Variants of a nanobody against a Bacillales general stress protein

The nanobody covers a largely helical, acidic surface on a general stress protein from Bacillales. Glutamate and aspartate side chains lie among a few hydrophobic ones, and neighbouring loops and a little strand complete the patch.

The target sequence, which may be one domain of the protein, is: MKEIKSIEDWESVVEQSNEESVFLLKHSSTCPVSAAGYHAFEKFETDIPKYYLVVQASRPLSNEVASDLGIRHESPQLFLLKDGKAVWNASHYSISNSKIKLAVEANG

The starting nanobody sequence is: QLQLVESGGGLVQAGGSMRLSCAASGTIRRMYIGWHRQAPGKQRELVAKILFSYTKYDDSVKGRFTISRDNTKNTVYLQMNSLKVEDTAVYYCAARYLRDPGKEYWGQGTQVTVSS

All structures and binding outcomes here come from prediction, not measurement. Residues are numbered sequentially along each chain, not by an antibody scheme. Each mutant is made from the best design so far, called the template, and compared with it.

R96W replaces an arginine near the start of the binder's CDR3 with tryptophan. The starting design has no reliable placement on the target, so the arginine has no contacts to describe. The swap is predicted to strengthen binding greatly, and this mutant becomes the template. W96 makes no consistent contact with the target, so the benefit is probably indirect: the large aromatic ring may support a useful shape of CDR3.

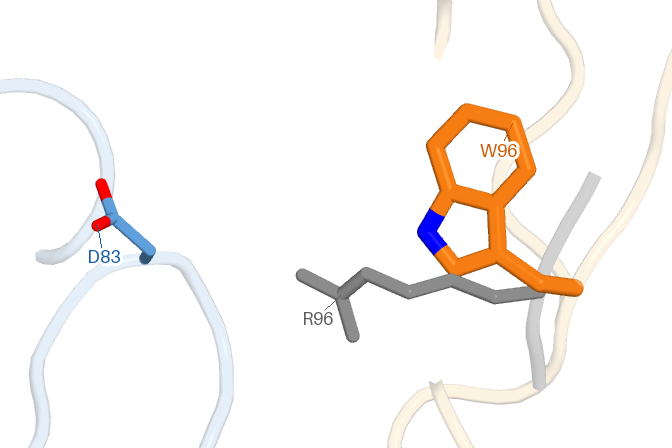
R96W is shown near target D83, with the old side chain in gray, the new one in orange and target residues in blue. Dashes in these pictures mark polar contacts in a single prediction; some don't hold up in repeat predictions, and the text doesn't count them.

R99K changes a CDR3 arginine that lies against target L69 and G70 and forms a backbone-to-backbone hydrogen bond with target D68. Computed binding goes down, and R99 stays. Lysine keeps both the bond and the packing, so the contacts do not explain the loss. Arginine's broad guanidinium group may suit this surface better than lysine's compact amine.

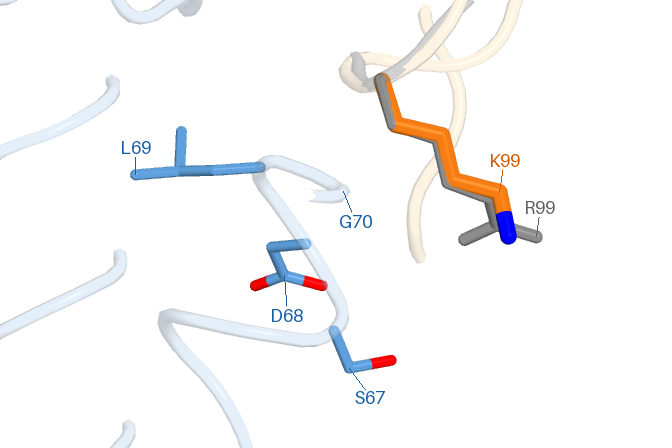
R99K is shown with target S67, D68, L69 and G70.

L98I swaps the neighbouring CDR3 leucine, which rests against target V14 and D68, for its isomer. Predicted binding is much weaker, and the template is unchanged. The mutant cannot be placed on the target with confidence. Isoleucine is similarly hydrophobic but branches closer to the backbone, which suggests that shape matters here.

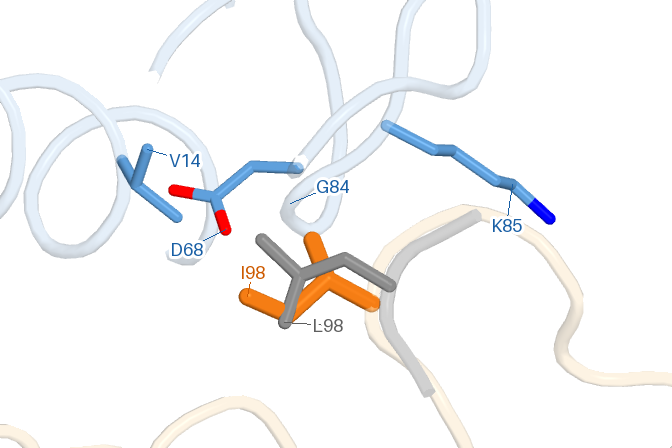
L98I is overlaid on the template's pose beside target V14, D68, G84 and K85.

L98S puts a small polar serine in place of the same leucine, beside target V14 and D68. The predicted effect is strongly negative, so the swap is dropped. No dependable binding arrangement emerges. Serine is probably too short and too polar to replace leucine's hydrophobic contact with the valine.

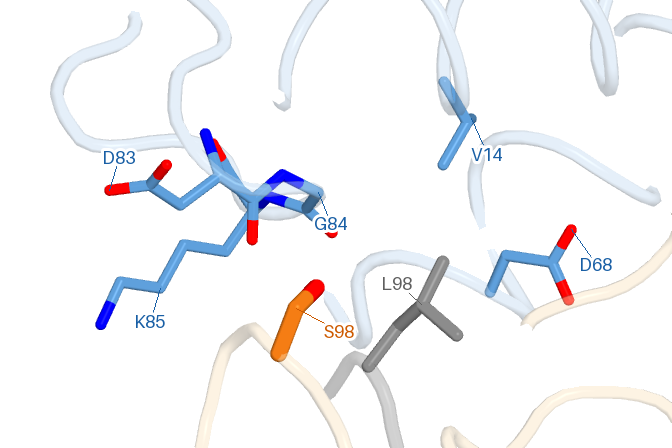
L98S is overlaid on the template's pose beside target V14, D68, D83, G84 and K85.

With L98H, an imidazole ring replaces the leucine side chain that meets target V14 and D68. This is predicted to impair binding severely, and leucine is retained. The nanobody's position becomes uncertain. Histidine offers bulk, but its flat, polar ring is likely a poor match for a space that suits a branched hydrocarbon.

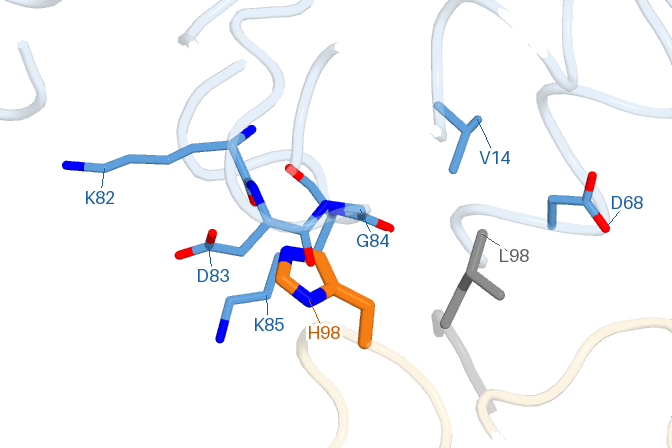
L98H is laid onto the template's pose among target V14, D68 and K82 to K85.

L51F enlarges a CDR2 leucine that only grazes target V14, E15 and N18. Computed binding falls sharply, and the template stays as it is. The mutant has no well-defined position on the target. Light contact need not mean spare room, and the rigid phenyl ring may crowd the target or the binder's own neighbouring side chains.

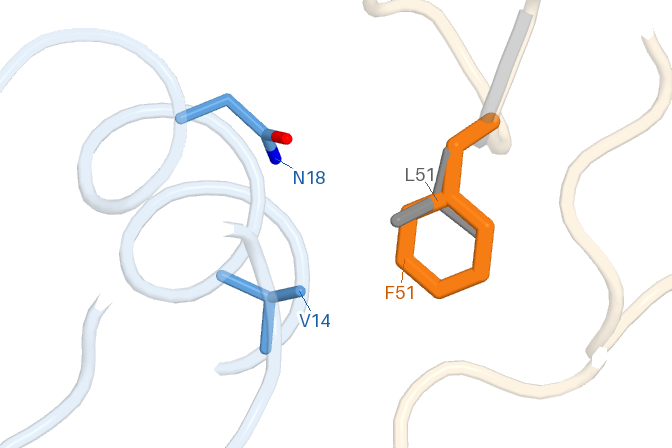
L51F is laid onto the template's pose near target V14 and N18.

L98E introduces a negative charge where the CDR3 leucine sits against target V14 and D68. The swap is predicted to weaken binding greatly and is not kept. No reliable complex is modelled. A carboxylate would plausibly repel D68 and be costly to bury against V14. Together with the other swaps here, this points to a need for both leucine's shape and its nonpolar character.

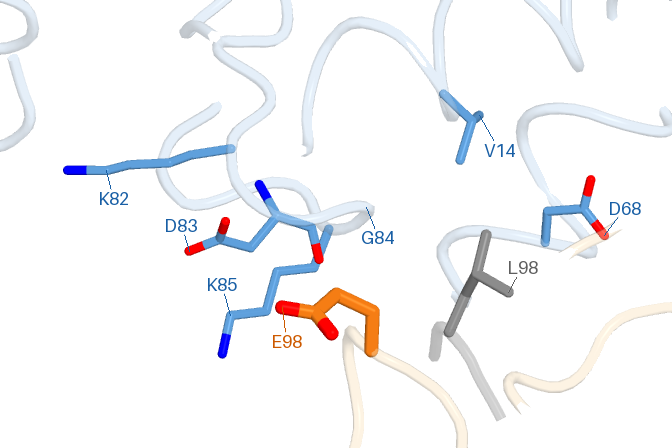
L98E is overlaid on the template's pose among target V14, D68 and K82 to K85.

R99L removes the charge from the CDR3 residue that bonds to the backbone of target D68 and leans on L69 and G70. Predicted binding is far weaker, so arginine remains. The nanobody no longer settles convincingly on the target. Leucine could in principle make the same backbone bond, so the side chain's length or positive charge probably matters beside this acidic surface.

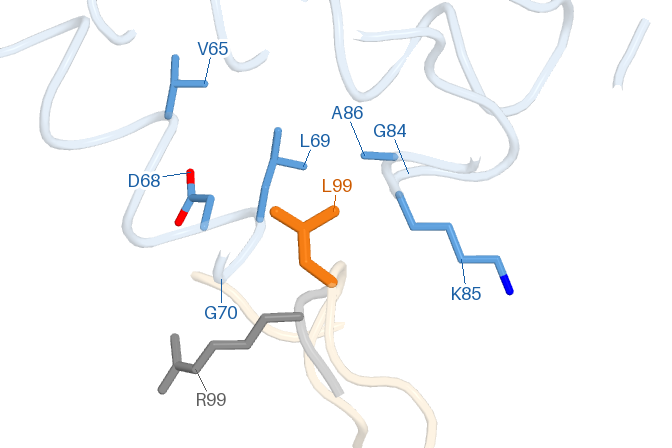
R99L is laid onto the template's pose, with target residues including D68, L69, G70 and K85.

K103P places a proline late in CDR3, at a lysine with no lasting target contact. Computed binding goes up substantially, and the mutant becomes the template, carrying R96W and K103P. P103 has no regular target partner either, and the backbone bond between binder R99 and target D68 is lost, so the contacts do not account for the gain. Proline restricts backbone rotation and may hold the loop in a shape suited to the target.

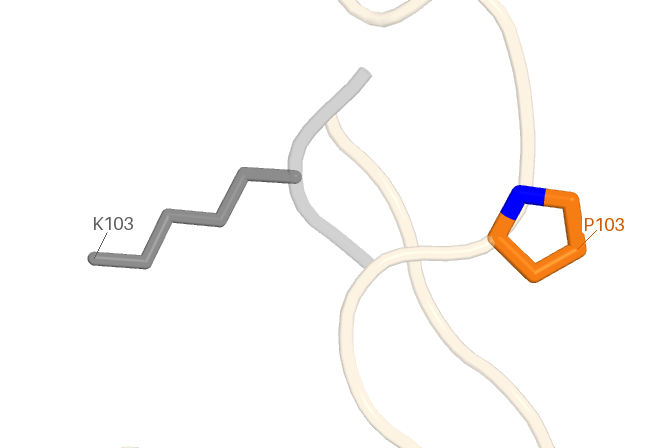
K103P is shown with the earlier binder laid onto the mutant's pose, with no target residue near enough to draw.

F52Y adds a hydroxyl to a CDR2 phenylalanine that lies along target E11, V14 and E15. The predicted effect is large and negative, and F52 is kept. Tyrosine covers the same helical residues, but binder Y54 loses its hydrogen bond to target E19. The hydroxyl may be hard to accommodate, shifting CDR2 enough to disturb that nearby bond.

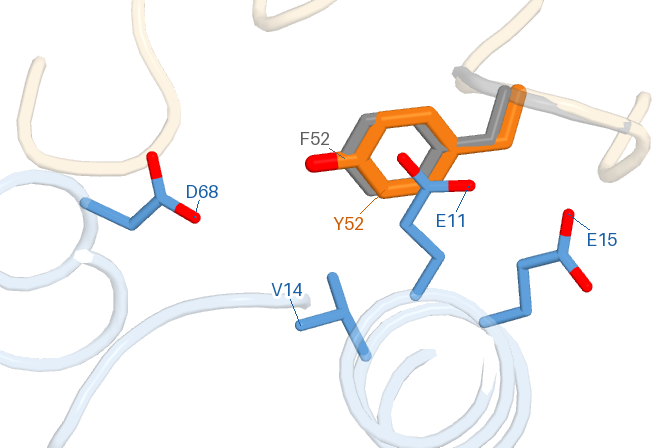
F52Y is shown with target E11, V14, E15 and D68.

R30N shortens and neutralises a CDR1 arginine that forms salt bridges with target E11, E64 and D68 and also rests against E64. It is predicted to impair binding greatly and is set aside. Asparagine hydrogen-bonds to E64 and D68, and binder R29 picks up a salt bridge with E64, while binder Y54 loses its bond to target E19. Neutral hydrogen bonds seem a poor substitute for a positive charge within this acidic cluster.

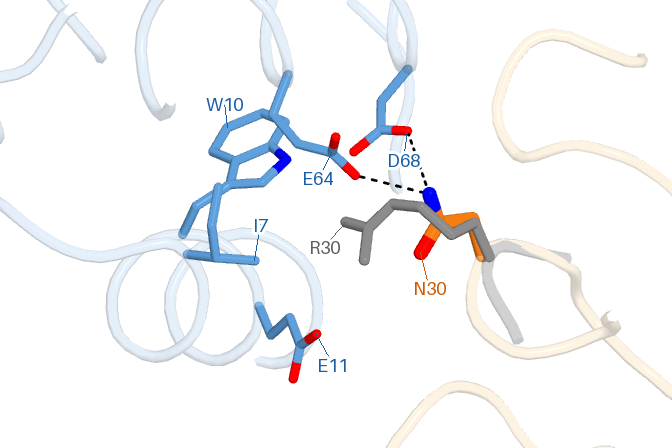
R30N is shown with target I7, W10, E11, E64 and D68.

S53N alters a CDR2 serine whose backbone hydrogen-bonds to target E15. Computed binding is essentially unchanged, and the template keeps serine. Asparagine makes the same bond. Because that contact uses the binder's main chain, it is probably indifferent to which of these small polar side chains is attached.

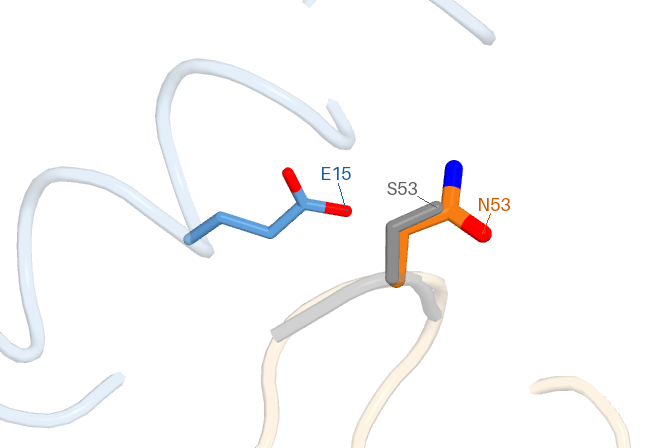
S53N is shown next to target E15.

L51I moves the branch point of the CDR2 leucine that brushes target V14, E15 and N18. The swap is predicted to improve binding and joins R96W and K103P in the template. I51 touches the same residues just as lightly, but contacts appear elsewhere. Binder Y32 hydrogen-bonds to the backbone of target G84, binder L98 meets G84, and binder R99 regains its backbone bond with target D68. Isoleucine may adjust the local packing without adding phenylalanine's bulk, letting the other loops seat more closely.

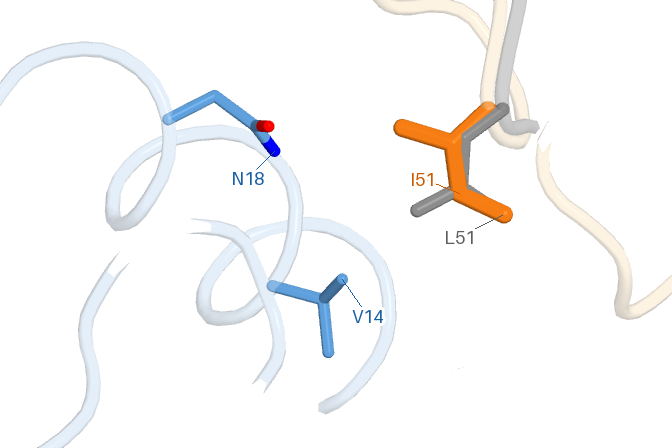
L51I is shown near target V14 and N18.

R99E reverses the charge of the CDR3 arginine, which in this template hydrogen-bonds to the backbone of target S67, pairs backbone to backbone with D68, and lies against L69 and G70. Computed binding goes down steeply, so the swap is discarded. The mutant has no trustworthy placement. Repulsion from the acidic surface is a likely contributor, though the lysine and leucine mutants suggest that simply losing arginine also has a cost.

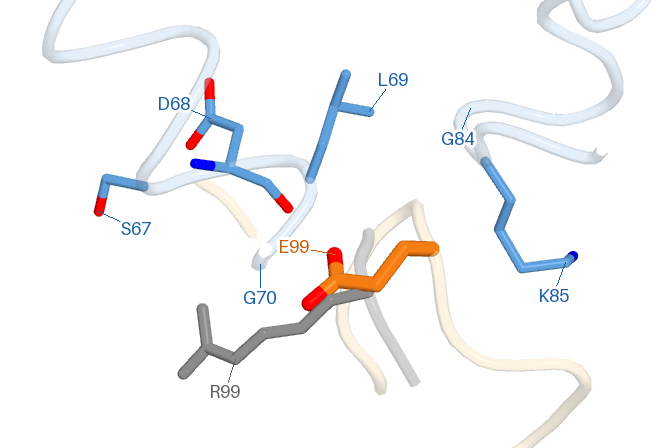
R99E is overlaid on the template's pose beside target S67 to G70, G84 and K85.

P101L exchanges a CDR3 proline, in only glancing contact with target K85, for leucine. Predicted binding is much weaker, and the proline stays. The arrangement of the complex becomes uncertain. So faint a contact hardly explains the loss, and the proline's more likely role is to shape the loop that presents L98 and R99.

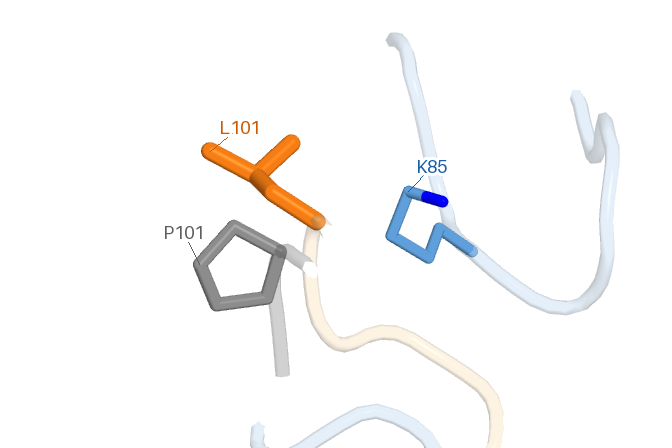
P101L is laid onto the template's pose near target K85.

R30K substitutes lysine for the CDR1 arginine that pairs with target E11, E64 and D68. The predicted effect is about neutral, and the template retains arginine. Lysine keeps the salt bridges to E64 and D68 but lacks the one to E11 and the packing against E64. Set beside the asparagine mutant, this suggests that a long, positive side chain reaching E64 and D68 is the main requirement.

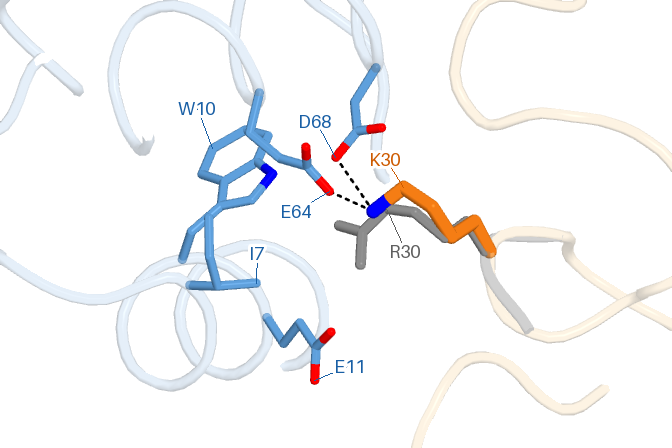
R30K is shown with target I7, W10, E11, E64 and D68.

P101R puts a long, charged side chain at the CDR3 proline that skims target K85. The swap is predicted to weaken binding severely and is not carried forward. The nanobody has no clear position on the target. Repulsion from K85 could contribute, but neutral leucine also fares badly here, so loss of proline's backbone constraint is the simpler inference.

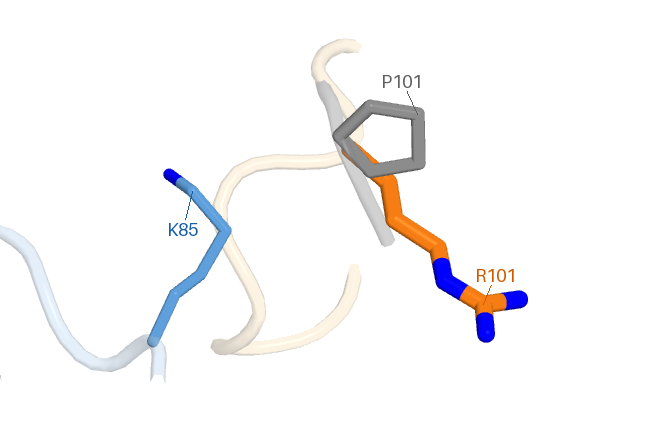
P101R is overlaid on the template's pose near target K85.

The best design of the series carries L51I, R96W and K103P. Its predicted binding is far stronger than that of the starting nanobody, and its interface is modelled with confidence.

Its sequence is: QLQLVESGGGLVQAGGSMRLSCAASGTIRRMYIGWHRQAPGKQRELVAKIIFSYTKYDDSVKGRFTISRDNTKNTVYLQMNSLKVEDTAVYYCAAWYLRDPGPEYWGQGTQVTVSS

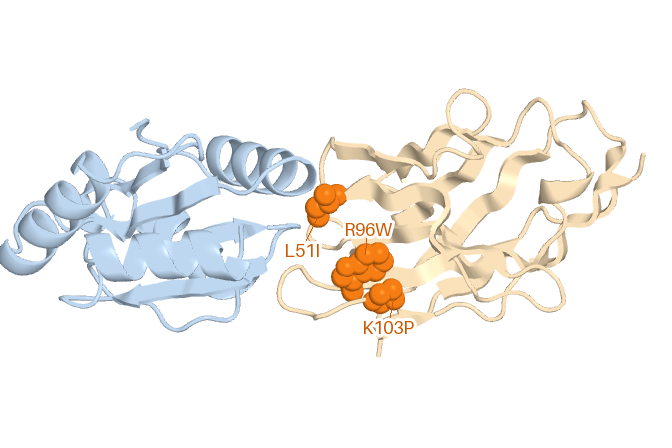
The whole final complex is shown with the target in pale blue, the binder in pale orange and the side chains from L51I, R96W and K103P as orange spheres.

Against this target, the predictions favor a binder that combines positive charge with closely fitted nonpolar side chains. Binder position 30 calls for arginine or lysine facing target E64 and D68. Position 99 does best with arginine along target S67 to G70, and position 98 with leucine against target V14, D68 and G84. Position 52 prefers phenylalanine over target E11, V14 and E15, while position 53 bonds through its backbone and accepts serine or asparagine. Binder Y32 hydrogen-bonds to target N18 and the backbone of D83 and G84, and binder Y54 lies along target E15, N18 and E19 and bonds to E19, although neither tyrosine is varied here.

The predictions also favor I51, W96, P101 and P103, which have little or no target contact and probably support the shape of the loops. They argue against replacing L98 or P101, removing the positive charge at 30 or 99, placing an acid at 98 or 99, putting a phenyl ring at 51 or adding a hydroxyl to F52.